Shaping a nanobody against a DUF4258 domain-containing protein

This site asks a binder to handle two kinds of chemistry at once. The target, a DUF4258 domain-containing protein from Streptosporangiales, presents nonpolar side chains on its strands, with histidines and arginines close by. Covering the oily surface can take water away from these polar groups, which then need new partners.

Target sequence: MSKPYPIVELPLDWDEANLDHAQRHGVTRDEIEQVVRNEPDVQQSRNRDGEAIPDHYLLVGSTDEGRRVTVVVLYPVTKLRDWGEYELEIARPITAYDTPKGRR

Starting nanobody: EVQLVESGGGVVQPGGSLRLSCAASGFTLSDYDMYWYRQAAGIERELIAAIFSPGTTYYVDSVKGRFTISRDNSENTMYLQMNSLRAEDTGLYYCARVDDGGPVIGAEEDIDSWGQGTLVTVSS

The structures here are modeled, so read every effect on binding as a prediction, not a measurement. Numbering is sequential along each chain rather than following an antibody scheme.

At the start, the binder's CDR1 loop rests on target His21, CDR2 covers target Asn47, Ile53, His56 and Leu74, and CDR3 stretches from target Arg24 and His25 past Tyr97 to Arg46. Each design alters the best one so far, called the working design.

1. Is Y58H/V98D/G101Y predicted to strengthen the binder's hold on the target? Result: No, modeled binding weakens. Beforehand, CDR2 Tyr58 hydrogen-bonds to target Asn47, while in CDR3 Val98 grazes target Arg24 and the Gly101 backbone bonds to target Tyr97. The variant has no reliable placement, and the three effects cannot be separated here. The starting nanobody remains the working design.

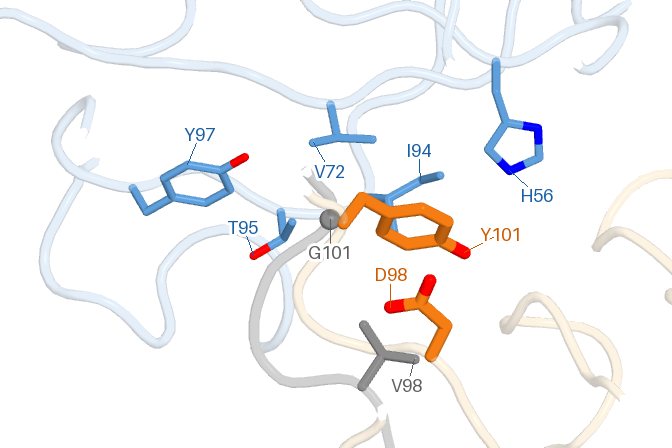
G101Y and V98D, with old side chains gray, new ones orange, and target His56, Val72, Ile94, Thr95 and Tyr97 blue. Dashes in these pictures mark polar contacts in a single prediction; a bond that most other predictions lack is treated as absent in the text.

2. Does V98D alone make the binder stickier in the model? Result: No, less sticky. Val98 hardly reaches target Arg24, yet with aspartate the binding geometry becomes uncertain. Target contacts do not explain this; perhaps valine supports the base of CDR3. Val98 stays.

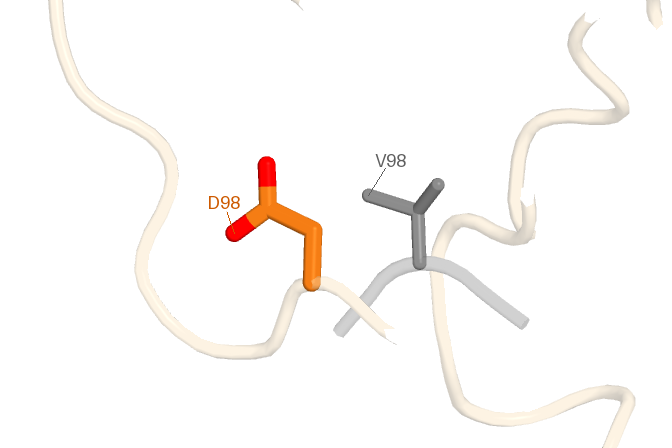
V98D, with no target residue near enough to be drawn.

3. Is F52Q/D99E/G102R expected to make this a weaker binder? Result: Yes, weaker in the prediction. The changes remove the CDR2 Phe52 ring from target Ile53 and His56, lengthen the CDR3 acid that bonds to target His25, and add positive charge near target Arg103. Any could hurt, but no dependable complex emerges to show which. None is kept.

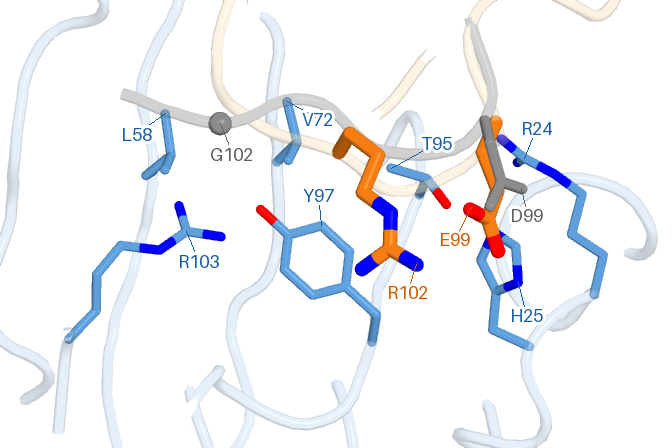
D99E and G102R laid onto the earlier pose, near target Arg24, His25, Leu58, Tyr97 and Arg103.

4. Is the D100K variant predicted to bind more tightly than the working design? Result: Yes, far more tightly in the model. CDR3 Asp100 hydrogen-bonds to target His25 and lies against both His25 and Tyr97. Lysine gives up the bond but keeps both ring contacts. Its long hydrocarbon stem and positive tip may suit these aromatic neighbors better than a carboxylate does. D100K enters the working design.

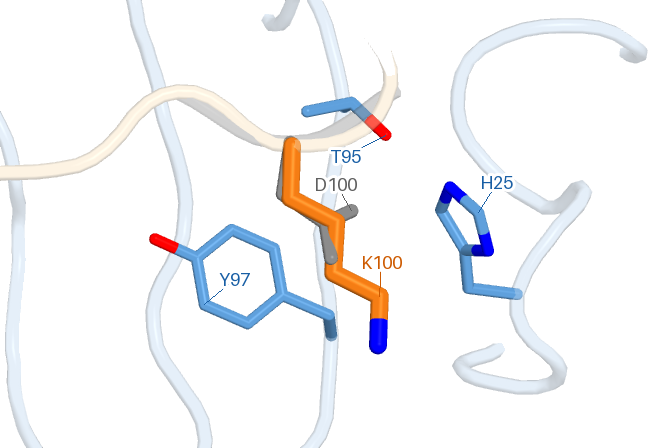
D100K beside target His25, Thr95 and Tyr97.

5. Up, down or flat: how does K100E affect predicted binding? Result: Down, sharply. Glutamate touches the same target residues as lysine, His25 and Tyr97, so contact alone is not the explanation. Both acids fare much worse than lysine, which suggests that negative charge is poorly accommodated here. Lys100 stays.

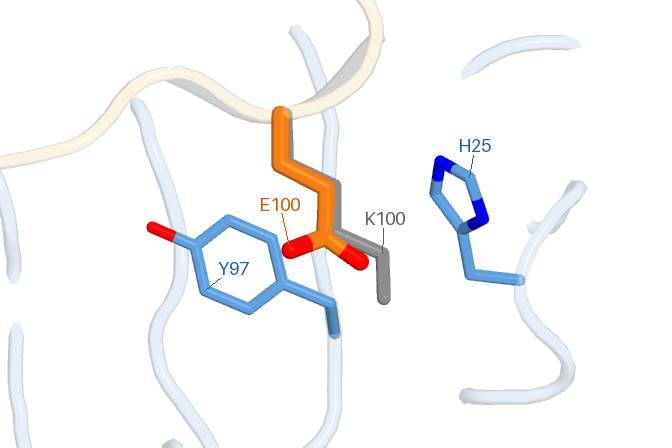
K100E beside target His25 and Tyr97.

6. Does P54W/Y58H/A107R strengthen the binder's modeled hold? Result: Yes, predicted binding strengthens. In CDR2, Pro54 contacts target Leu74, Arg92 and Ile94; tryptophan keeps Leu74 and Ile94 and exchanges Arg92 for Asp55 and His56. His58 preserves the hydrogen bond to target Asn47, and CDR3 Arg107 finds no steady partner. Elsewhere, binder Lys64 and Asp99 gain salt bridges to target Glu51 and Arg24, respectively, although binder Asp61 nears the like-charged target Asp49 and binder Ile105 leaves target Ser45. The broad indole ring plausibly helps, but no change is tested alone. All three carry forward.

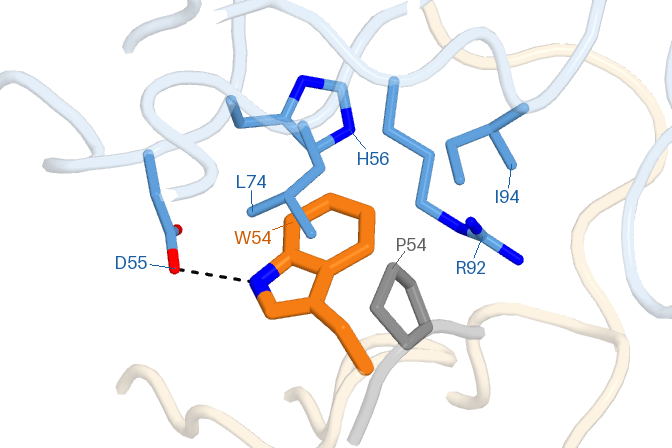
P54W among target Asp55, His56, Leu74, Arg92 and Ile94.

7. Is V104I expected to make the binder stickier? Result: No, about equally sticky in the model. CDR3 Val104 skims the target loop from Arg46 to Arg48. Isoleucine settles against Arg48, and binder Thr56 picks up target Asp55, but the added contact brings no clear benefit. Val104 stays.

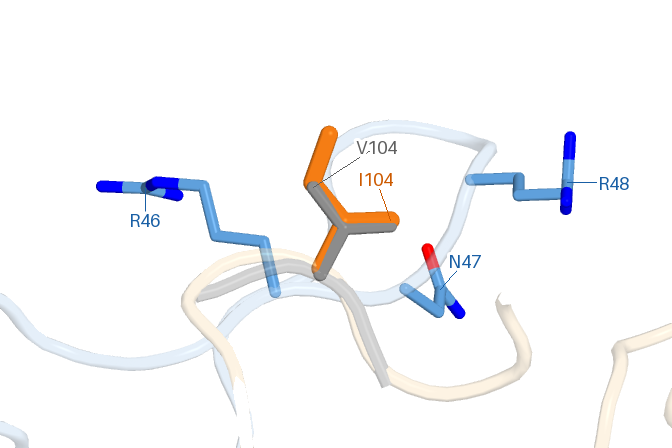
V104I alongside target Arg46, Asn47 and Arg48.

8. Does D99G make this a weaker binder in the prediction? Result: Yes, much weaker. CDR3 Asp99 forms a salt bridge and a backbone hydrogen bond with target Arg24, and also bonds to target His25. With glycine, the binder cannot be placed reliably. Losing the carboxylate probably removes an anchor, and glycine may also loosen the loop. Asp99 stays.

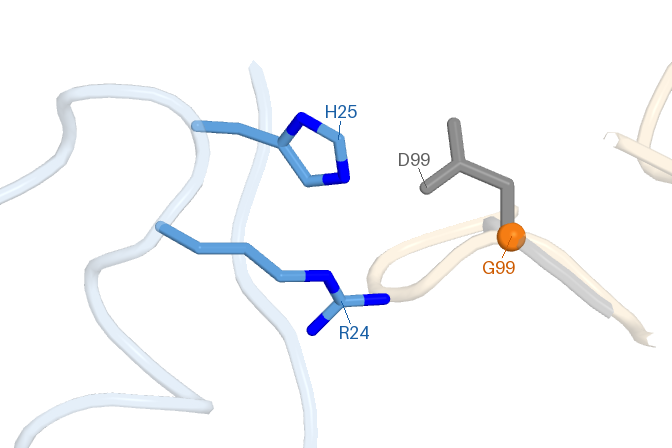
D99G laid onto the earlier pose, beside target Arg24 and His25.

9. Is the D33K/S53M/D99N variant computed to bind more tightly than the working design? Result: No, predicted binding is far looser. CDR1 Asp33 normally hydrogen-bonds to target His56, and CDR2 Ser53 brushes target Ile94. Neutral Asn99 cannot keep the salt bridge to target Arg24, but the new geometry is uncertain, and the charge reversal at 33 or bulk at 53 may also matter. All are discarded.

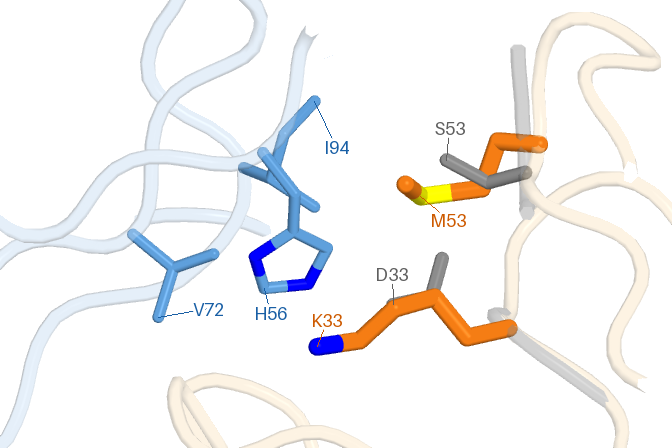
S53M and D33K laid onto the earlier pose, near target His56, Val72 and Ile94.

10. Up, down or flat: what does G101P do to modeled binding? Result: Up. Proline retains this CDR3 position's backbone hydrogen bond to target Tyr97 and adds contact with target Val72, although binder Gly102 loses its backbone bond to target Ser45. The compact ring probably fills a small nonpolar space and may steady the loop. G101P joins the working design.

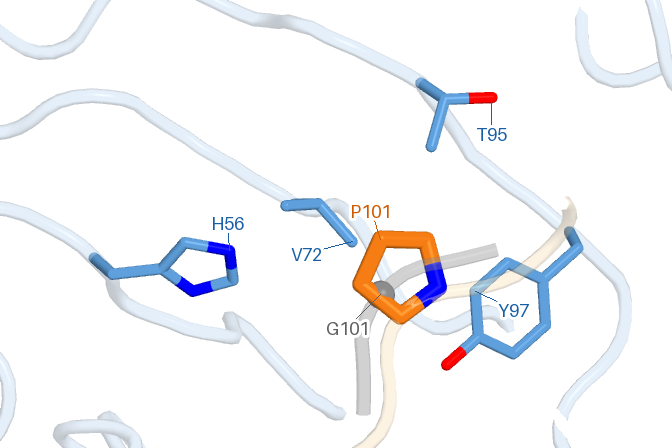
G101P among target His56, Val72, Thr95 and Tyr97.

11. Does D31S/D33G/S53I make the binder stickier in the model? Result: No, less sticky. In CDR1, Ser31 keeps the backbone bond to target His21 but loses aspartate's packing there, and Gly33 gives up the hydrogen bond to target His56. Binder Ile53 gains contact with target Ile94, yet the set as a whole apparently costs more than it adds. It is dropped.

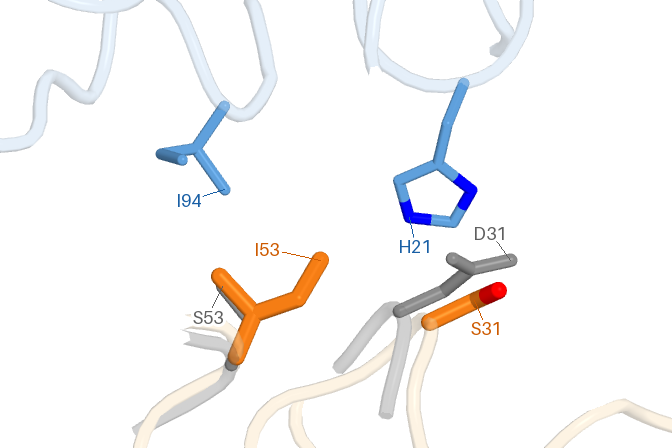
D31S and S53I with target His21 and Ile94.

12. Is P101L predicted to make this a weaker binder? Result: Yes, far weaker in the model. Leucine keeps proline's contacts with target Val72 and Tyr97, reaches target His56 and adds a backbone bond to target Arg103. These contacts do not explain the loss. Leucine may crowd the space or forfeit the backbone restraint that proline supplies. Pro101 stays.

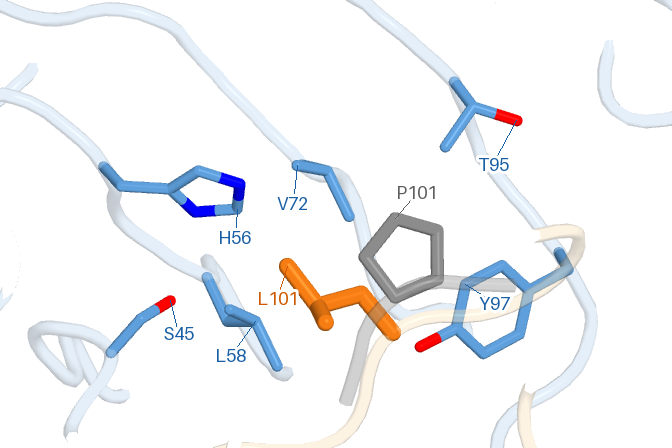
P101L among target Ser45, His56, Leu58, Val72, Thr95 and Tyr97.

13. Is the R107N variant expected to bind more tightly than the working design? Result: No, about as tightly in the prediction. CDR3 Arg107 now lies near the like-charged target Arg103, whereas asparagine has no lasting target contact. Any repulsion between the arginines therefore seems minor. Arg107 stays.

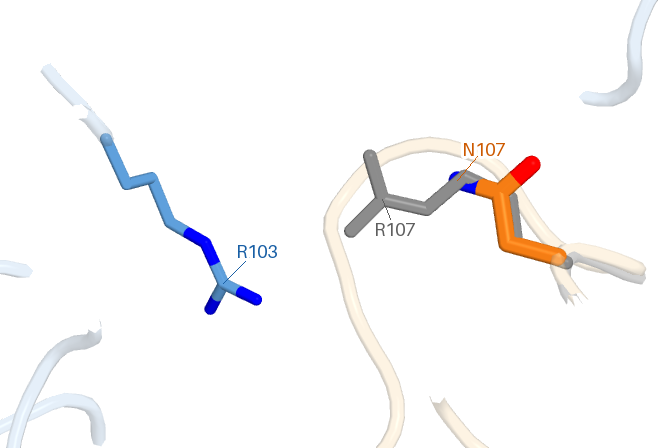
R107N near target Arg103.

14. Up, down or flat: how does Y32L/H58W/K100P affect computed binding? Result: Down. CDR1 Leu32 only grazes target His21, where tyrosine packs. Trp58 still lies against target Asn47 and Ile53 but lacks the hydrogen bond to Asn47. Binder Pro100 keeps target Tyr97 and loses His25. Each loss could contribute, despite a new contact between binder Pro101 and target His56. The working design is unchanged.

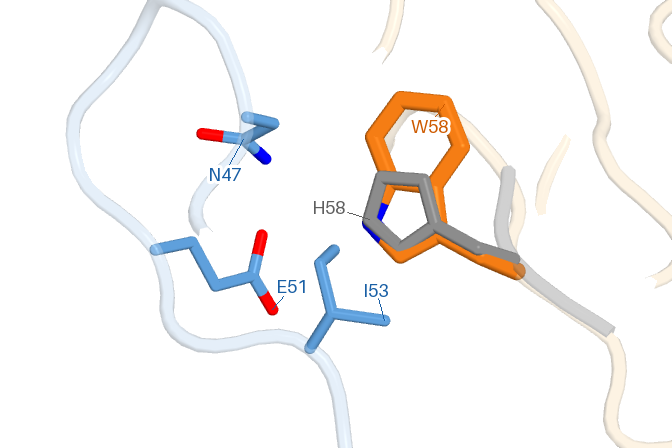
H58W beside target Asn47, Glu51 and Ile53.

15. Is Y32D/D33G/P101E predicted to strengthen the binder's hold? Result: No, modeled binding weakens. Asp32 trades ring packing for a hydrogen bond to target His21 and a salt bridge to target Arg24. Position 33 loses its bond to target His56, while Glu101 gains one but leaves target Val72. Binder Trp54 also loses target Asp55. The new polar pairings may not repay the lost packing and the cost of stripping water from acids. None is kept.

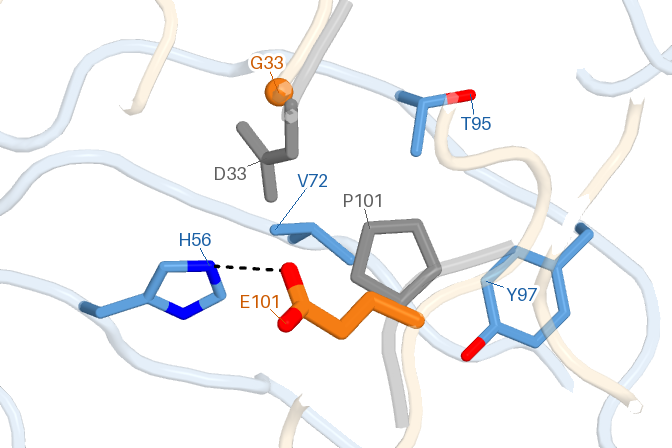
P101E and D33G with target His56, Val72, Thr95 and Tyr97.

16. Is W54S/K100E/P101F expected to make the binder stickier? Result: No, far less sticky in the model. The changes remove the indole spanning target Asp55, His56, Leu74 and Ile94, put an acid back by target His25 and Tyr97, and enlarge the residue facing target Val72. No trustworthy arrangement emerges. K100E is damaging alone, but its share here is unknown. All are dropped.

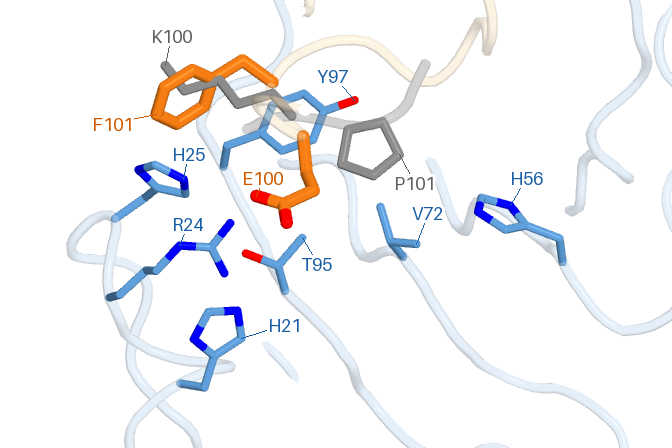
P101F and K100E laid onto the earlier pose, near target His25, His56, Val72 and Tyr97.

17. Does G102Q make this a weaker binder in the model? Result: No, predicted binding is essentially unchanged. CDR3 Gly102 lightly touches target Ser45, Leu58, Tyr97 and Arg103, and glutamine hydrogen-bonds to the last two. Those bonds may merely replace bonds to water. Gly102 stays.

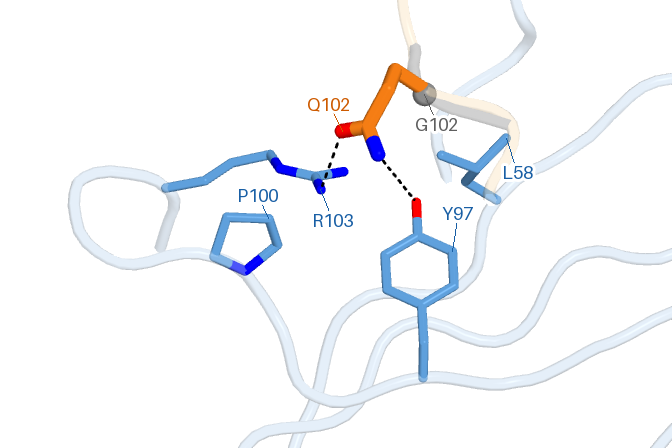
G102Q among target Leu58, Tyr97, Pro100 and Arg103.

18. Is the D99S/K100G/P103K variant predicted to bind more tightly than the working design? Result: No, far less tightly in the model. It removes the CDR3 side chains that pair with target Arg24 and lie along target His25 and Tyr97. It also replaces Pro103, which rests on target Leu58 and bonds backbone to backbone with target Arg46. The variant's position is unresolved, plausibly because several supports go at once. It is discarded.

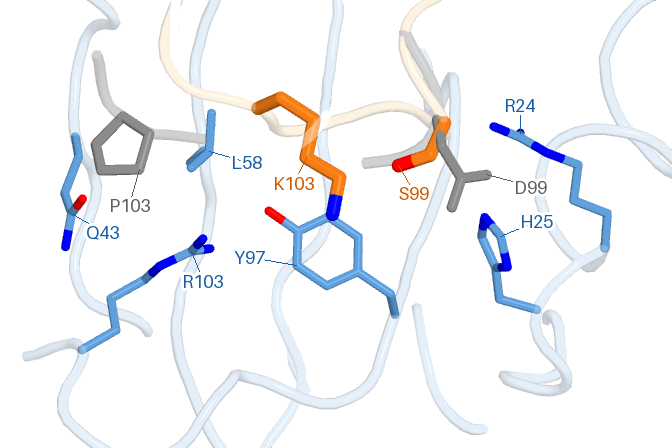
P103K and D99S laid onto the earlier pose, near target Arg24, His25, Leu58 and Arg103.

19. Up, down or flat: what does D33S/P101G/V104L do to predicted binding? Result: Down, steeply. Beforehand, Asp33 bonds to target His56, Pro101 meets target Val72 and Val104 leans on target Arg48. Afterward, the model gives no dependable contacts. Undoing the favorable proline probably contributes, though the other changes may too. The working design stands.

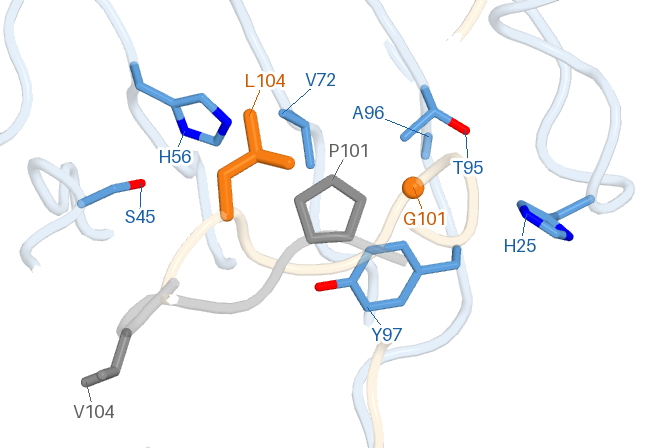
P101G and V104L laid onto the earlier pose, near target Ser45, His56, Val72 and Tyr97.

The best design overall is design 10, carrying P54W/Y58H/D100K/G101P/A107R. It is predicted to bind far better than the start, and its interface is modeled with confidence.

Final sequence: EVQLVESGGGVVQPGGSLRLSCAASGFTLSDYDMYWYRQAAGIERELIAAIFSWGTTHYVDSVKGRFTISRDNSENTMYLQMNSLRAEDTGLYYCARVDKPGPVIGREEDIDSWGQGTLVTVSS

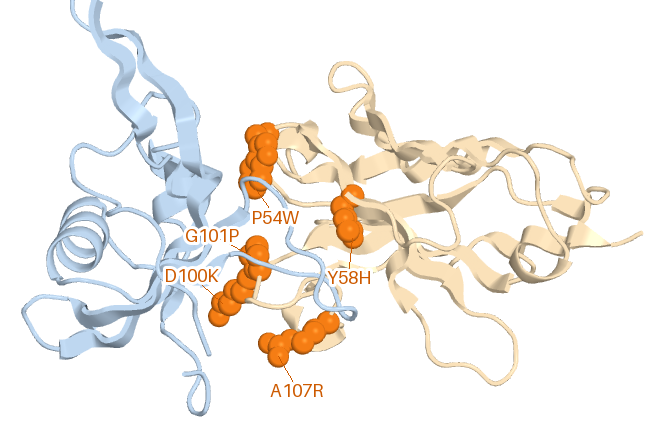
The whole final complex, with the target pale blue, the binder pale orange and side chains that differ from the start as orange spheres.

The predictions for this target most clearly favor three neighboring CDR3 residues: aspartate at 99 to pair with target Arg24 and His25, lysine at 100 to lie along target His25 and Tyr97, and compact proline at 101 against target Val72. Single changes support each choice. Further along, binder Pro103 and Ile105 form backbone bonds with target Arg46, though neither is tested alone.

Support elsewhere comes from combined changes and is less certain. The favored design has aromatic Tyr32 on target His21, Asp33 bonding to target His56, Phe52 and Trp54 covering the surface around target His56, and a hydrogen-bonding ring at 58 facing target Asn47.

The predictions argue against aspartate at binder position 98, removing the side chain at 99, an acid at 100 and leucine, or probably other bulky residues, at 101. The single changes at 102, 104 and 107 are tolerated without clear gain. Extra contacts alone are a poor guide here, and the models appear to favor side chains whose charge, size and backbone shape all fit their place.